# Tuning a nanobody against a GntR family regulator

Target, a GntR family transcriptional regulator from Bacillota (possibly a single domain of it): MEYIDNIPIYLQIKEILYHKIITHEYELGSQLPSVRQLAVLFSANSNTVQKSLKEMTEEKIIITQRGKGNFVTTDGDVIDRLRSQIVKNTLDETYDKLHALKMNDNEIIASFINYVKERTNYHE

Starting nanobody: QVQLQESGGGLVQAGGSLRLSCAASGQTFSRLNFGWFRQAPGKEREFVALITADGRKAYYADSVQGRFTISRDNAETTVYLQMNSLKPEDTAVYYCAAAYHLFLGWGKSYAYWGQGTQVTVSS

Predicted starting complex, target first:
Amino acid sequence: MEYIDNIPIYLQIKEILYHKIITHEYELGSQLPSVRQLAVLFSANSNTVQKSLKEMTEEKIIITQRGKGNFVTTDGDVIDRLRSQIVKNTLDETYDKLHALKMNDNEIIASFINYVKERTNYHE
Amino acid sequence: QVQLQESGGGLVQAGGSLRLSCAASGQTFSRLNFGWFRQAPGKEREFVALITADGRKAYYADSVQGRFTISRDNAETTVYLQMNSLKPEDTAVYYCAAAYHLFLGWGKSYAYWGQGTQVTVSS
């Protein structure tokens, strides 16, 4: 696992888990791998993984059941809001980069429409 | 592009306080998450604090929890780090950084960085 050196590992683990959940690698209501298994997967100590899971439990993305483990929430609205925030962050970055190239809003819209149309035509 | 300018560093006695400022240029301030990082001589750069774009969450390194407070002022497009109960171990160059994504984001996100301001805490 490759981490950014100057960012706390537990925050990077949270973001990886967010992406696995919103992409359905971990389905709604499913049981996550154990803390020990996640520590191996992420090449991190168990305390770091536990901190990540604790914060995600506070955010209601993960449900901790004592003696049974950690589960992805069954509340799809929570996951939809998480996904929407990540999408918004991506759109904000893209918009600002295109605007920095002096594209106005109409040019940005047209460019995305054309880009999507081209990909759709090639993937029939 | 975002340009970041830190200020407020200096020499302070142990137990004292300093307030760092990070002035940001551009109209993207409200869309960015901001962090403070520090690098002491001979050490790797380390995370100090982060505040989310909406200002509703802040994160702190364990070594500064309870002593440092990060905040943001959208009207002034400025991020602050209030440093209380300073220790000689807090001596470092402090850097302001900004990103659209908190950490790993979409792919490998990069952050915009300021040039740093020196904080020296004498014993």

Every structure and outcome here comes from computer prediction, and none has been measured in the laboratory. Numbering runs sequentially along each chain and follows no antibody scheme.

The site has a loop carrying target I4, N6, I7 and P8, a helical stretch with L11, Q12, E15 and I16, and an acidic helical patch of D92, E93 and D96. The binder's CDR3 spans these regions, with F103 and L104 at the first two and Y100 and H101 at the third. CDR1 brings R31 to target D96, while CDR2 sets Y59 against target L11 and K57 against E59.

Each round changes the reference, the best design so far, which at first is the starting nanobody. All changes are to the binder.

## Round 1: K57Y+L104Y

Problem: Does K57Y+L104Y make this a better binder?

Solution: No, it is predicted to be a worse one, and the reference stays. In CDR2, K57 gives up its salt bridge with target E59, and the tyrosine meets E55 and E58 instead. In CDR3, L104 nestles among target I4, Q12, E15 and I16, with a backbone hydrogen bond to E15, whereas Y104 only grazes I4 and H19. The pose shifts, and binder R31 trades target D96 for a salt bridge with D92, near the like-charged K88. A rigid ring may fit poorly where leucine sits.

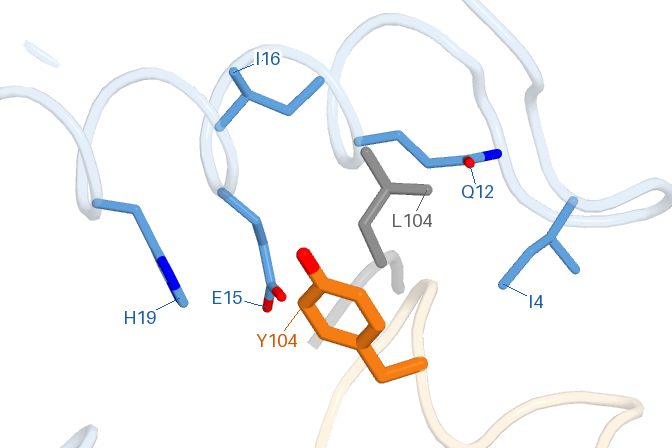
L104Y beside target I4, Q12, E15, I16 and H19, with the old side chain gray, the new one orange and the target's residues blue. Each close-up shows one of several predicted models, with close polar atoms joined by dashes; a bond that most other predictions lack is treated as absent in the text.

## Round 2: Y59R+S109L+Y110W

Problem: Compare the Y59R+S109L+Y110W variant with the reference: which binds the target more tightly?

Solution: The reference does, by a wide predicted margin. The variant cannot be placed reliably on the target, so its contacts are unknown. In the reference, Y59 rests on target L11, while CDR3 residues S109 and Y110 make little or no contact. Replacing an aromatic ring with a charge beside a leucine is a plausible cost, though the other changes could contribute.

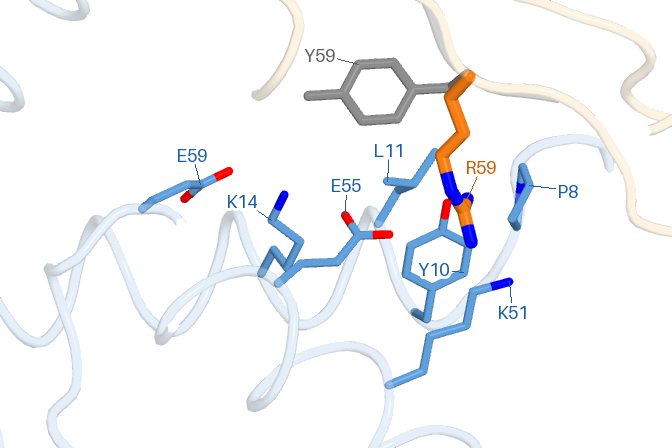
Y59R overlaid on the reference pose, near target Y10, L11, K14, E55 and E59.

## Round 3: A53R+W106F+G107S

Problem: The budget covers only variants that improve binding. Does A53R+W106F+G107S qualify?

Solution: It qualifies: predicted binding goes up, and this becomes the reference. A53 in CDR2 has no lasting contact, but arginine reaches a salt bridge with target D92 and a hydrogen bond with N89, despite the nearby positive K88. In CDR3, W106 only brushes target T90, whereas F106 hydrogen-bonds to N6 through the backbone. S107 adds packing on target I4 that glycine lacks. Each could help, and the credit cannot be divided.

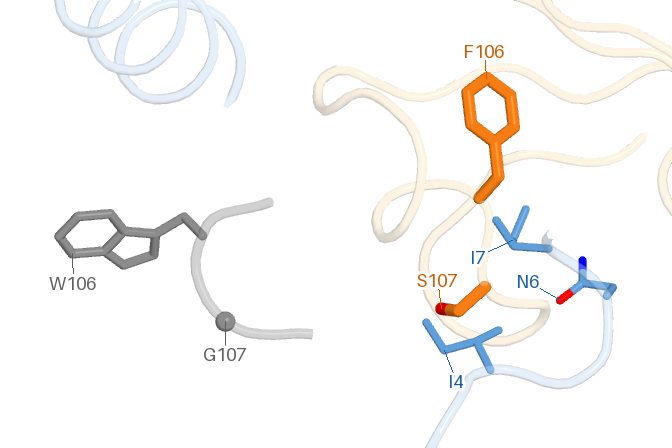
W106F+G107S beside target I4, N6 and I7, with the old binder overlaid on the new pose.

## Round 4: L104R+F106Y

Problem: True or false: the L104R+F106Y variant would outperform the reference.

Solution: False, it is predicted to underperform, and we set it aside. R104 abandons leucine's contacts with target I4, Q12 and E15 for a salt bridge with E93. Y106 loses the backbone bond to target N6, and binder S107 leaves I4. One new charge pair apparently cannot repay the loosening of this stretch of CDR3.

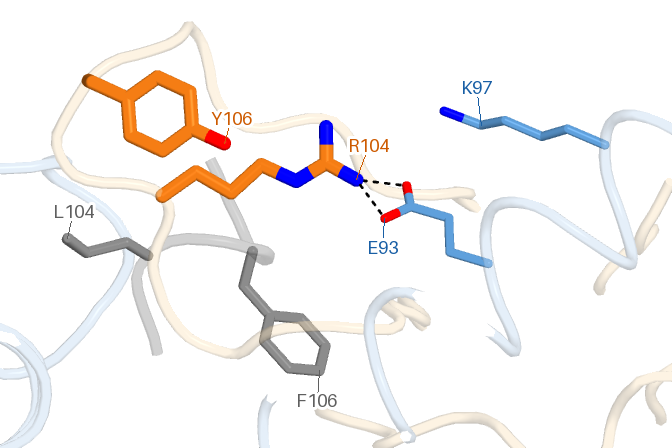
L104R+F106Y with target E93 and K97, the old binder overlaid on the new pose.

## Round 5: Y100L+L104P

Problem: We are deciding which designs to keep. Should Y100L+L104P bind worse than the reference?

Solution: Yes, far worse by prediction, so it is dropped. No dependable pose emerges. In the reference, Y100 lies across target D92, E93 and D96 and hydrogen-bonds to D96, which a leucine side chain cannot do. Proline constrains the loop and has no backbone NH, so it may disrupt the bond between position 104 and target E15. Either change could be responsible.

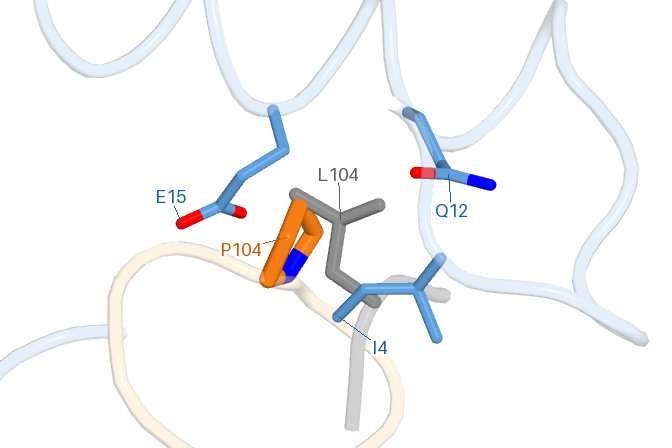
L104P with target I4, Q12 and E15.

## Round 6: R31Y+F103V

Problem: Does R31Y+F103V improve the binder?

Solution: No, it is predicted to be much worse, and the reference holds. The variant's placement is too uncertain to read contacts from. Tyrosine removes the charge that pairs R31 with target D96, and valine is probably too short to cover target L11 and E15 as F103 does.

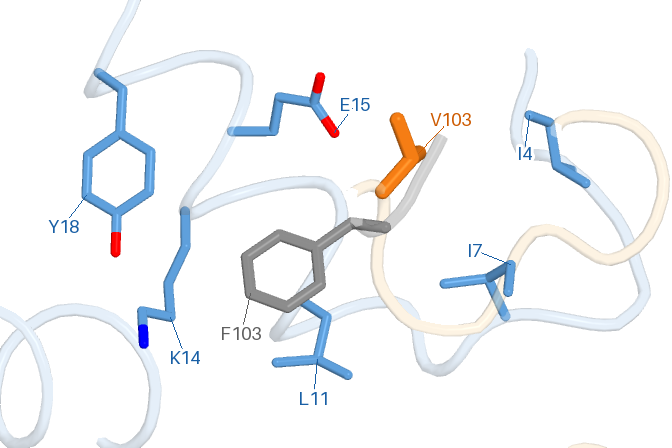
F103V overlaid on the reference pose, near target I7, L11, K14, E15 and Y18.

## Round 7: H101R+L104M

Problem: Which binds more tightly, the H101R+L104M variant or the reference?

Solution: The variant is predicted to, and it becomes the reference. H101 touches target N89 and T90 and hydrogen-bonds to E93; arginine turns instead to E15, packing against it and forming a salt bridge. M104 keeps leucine's contacts with target Q12 and E15, including the backbone bond, and touches I16 in place of I4. A flexible, uncharged chain seems to suit this spot, although the gain belongs to the pair.

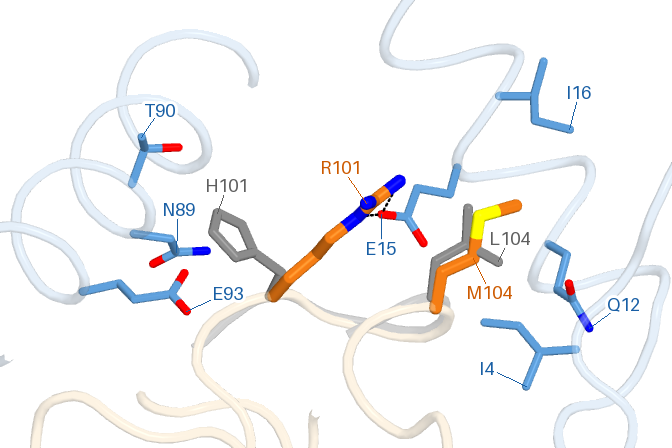
H101R+L104M among target I4, Q12, E15, I16, N89, T90 and E93.

## Round 8: Y59K+L102V

Problem: If we can pay only for improved binding, does Y59K+L102V make the cut?

Solution: It does not; predicted binding falls steeply, and the reference stays. No trustworthy pose is found. L102 in CDR3 only skims target E15, so suspicion falls on the loss of the Y59 ring from target L11, as in round 2. Still, the branched valine could also alter the loop's shape.

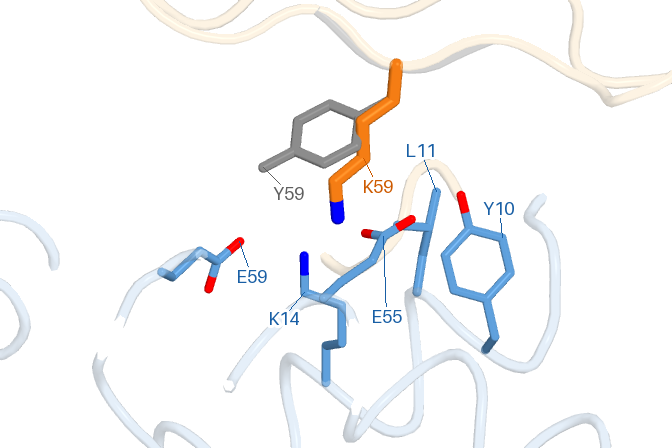
Y59K overlaid on the reference pose, near target Y10, L11, K14, E55 and E59.

## Round 9: F103W+M104R

Problem: True or false: F103W+M104R would beat the reference at binding.

Solution: False, it is expected to fall far short and is discarded. W103 retains phenylalanine's contacts with target L11 and E15 and adds I7. R104 touches target I4 and E15, but loses Q12, I16 and the backbone bond. Binder R101 swaps target E15 for E93, and F106 loses its bond to N6. Both variants with arginine at 104 lose these backbone bonds, which suggests it unsettles the loop, though tryptophan's bulk may contribute.

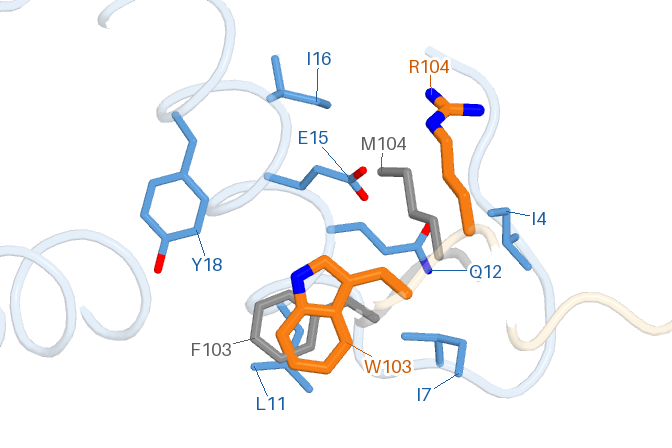
F103W+M104R among target I4, I7, L11, Q12, E15, I16 and Y18.

## Round 10: K57W+R101Y

Problem: As we sort the designs, should we expect K57W+R101Y to bind worse than the reference?

Solution: Yes, it is predicted to bind much worse, so we leave it. The variant has no well-defined pose. By now K57 is only just in reach of target E59, while R101 forms a salt bridge with E15. Losing that charge pair is the likelier cause, but a bulky tryptophan in CDR2 is not ruled out.

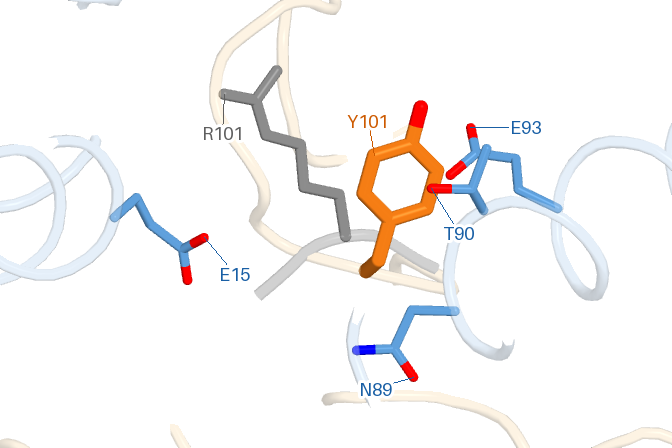
R101Y with target E15, N89, T90 and E93.

## Round 11: Y59V+F103V

Problem: Does Y59V+F103V give us a better binder?

Solution: No, a far worse one in the prediction, and the reference is unchanged. Its position on the target is unresolved. Y59 and F103 both press on target L11 in the reference, and shrinking both rings probably leaves that leucine poorly covered. Valine is hydrophobic, so size and shape appear to matter too.

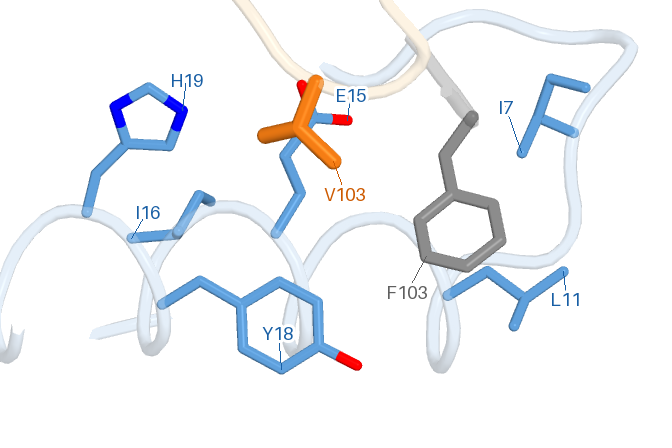
F103V overlaid on the reference pose, near target I7, L11, E15, I16 and Y18.

## Round 12: S109K+Y110E

Problem: Set S109K+Y110E beside the reference: which is the tighter binder?

Solution: The variant is the predicted winner and takes over as the reference. Neither CDR3 position has a persistent target contact before or after, and framework residue F37 even loses its packing on target I7. The contacts do not explain this gain.

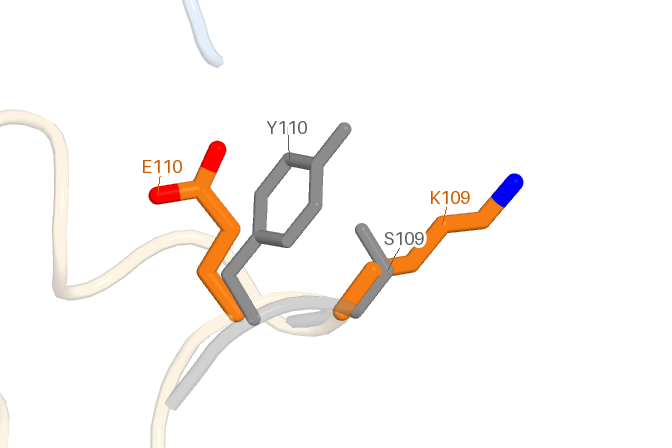
S109K+Y110E, with no target residue close enough to be drawn.

## Round 13: R31G+R101W

Problem: Only stronger binders fit the budget. Does R31G+R101W qualify?

Solution: It does not; predicted binding drops sharply, and we keep the reference. G31 loses the salt bridge with target D96 and scarcely reaches D92. W101 gives up the salt bridge with target E15 to lie against I86, N89 and T90 and hydrogen-bond to E93. Binder F37 regains target I7. The added packing seems a poor exchange for positive charges facing acidic residues.

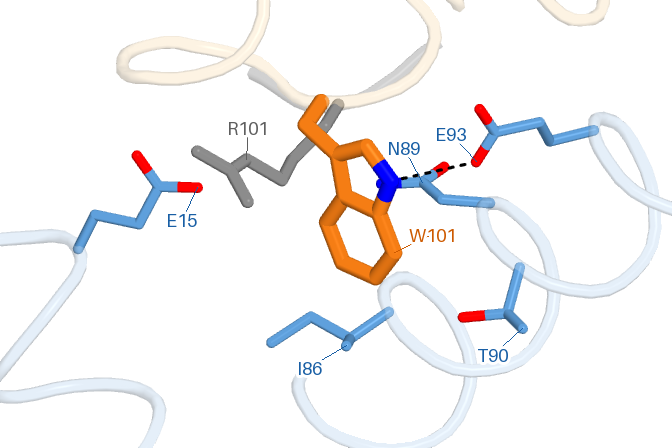
R101W with target E15, I86, N89, T90 and E93.

## Round 14: R31Y+Y100F+K108T

Problem: True or false: R31Y+Y100F+K108T would do better than the reference.

Solution: False, it is predicted to do far worse and goes no further. No reliable pose is available. Tyrosine at 31 lacks arginine's charge and phenylalanine at 100 lacks tyrosine's hydroxyl, so both polar links to target D96 are probably lost. K108 in CDR3 only grazes target N6, making it a less obvious suspect.

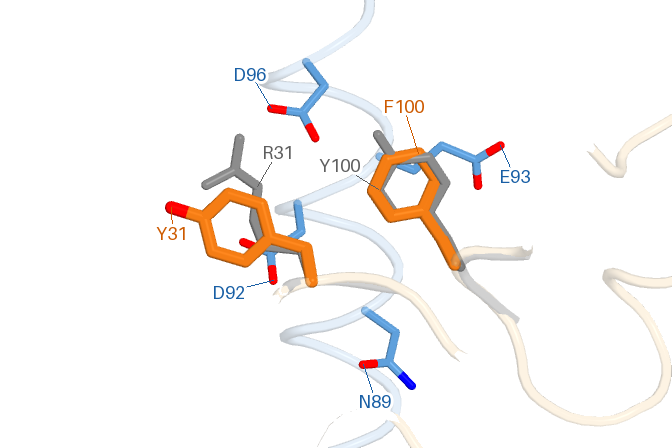
R31Y+Y100F overlaid on the reference pose, near target N89, D92, E93 and D96.

## Round 15: Y100H+S107V

Problem: In choosing what to keep, should we expect weaker binding from Y100H+S107V?

Solution: Yes, predicted binding is far weaker, so the reference stays. Yet H100 keeps tyrosine's contacts with target D92, E93 and D96, hydrogen bond included, and V107 touches I4 as serine does. Elsewhere, binder F37 regains target I7 and R101 loses its packing on E15. These small differences do not account for so large a drop.

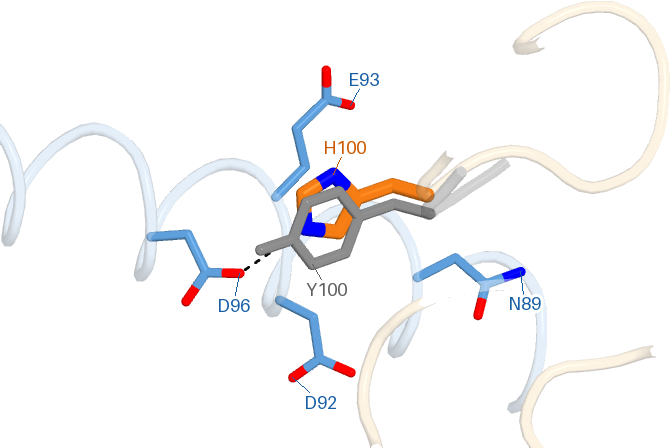
Y100H against target N89, D92, E93 and D96.

## The final design

The best design is the one from round 12, carrying A53R+H101R+L104M+W106F+G107S+S109K+Y110E. It is predicted to bind far better than the start, with a confidently modelled interface.

Final nanobody: QVQLQESGGGLVQAGGSLRLSCAASGQTFSRLNFGWFRQAPGKEREFVALITRDGRKAYYADSVQGRFTISRDNAETTVYLQMNSLKPEDTAVYYCAAAYRLFMGFSKKEAYWGQGTQVTVSS

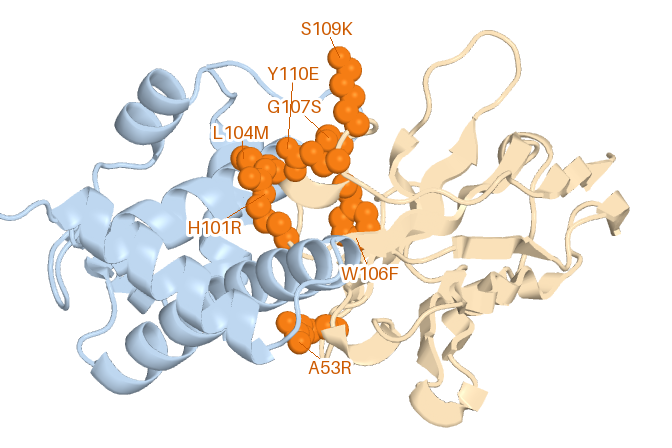
The final complex, with the target pale blue, the binder pale orange and the side chains that differ from the start as orange spheres.

## What this target wants

Since the changes always come in groups, preferences at single positions are inferences. At the target's acidic patch, the predictions favor arginines at binder positions 31 and 53, pairing with D96 and D92, and tyrosine at 100. Around target L11 they favor the rings of Y59 and F103. At target E15 they favor arginine at 101 and a flexible hydrophobic residue at 104, methionine or leucine, with its backbone bond intact. Binder F106 and S107 hold the target's loop at I4, N6 and I7, while K109 and E110 are favored together without any visible contact.

The predictions weigh against removing the charge at 31, placing large rings at 57 or 101, putting charged or small residues at 59, changing the ring size at 103, and using tyrosine, arginine or proline at 104. Every variant that replaces Y100 also fares far worse, even the one that keeps its contacts.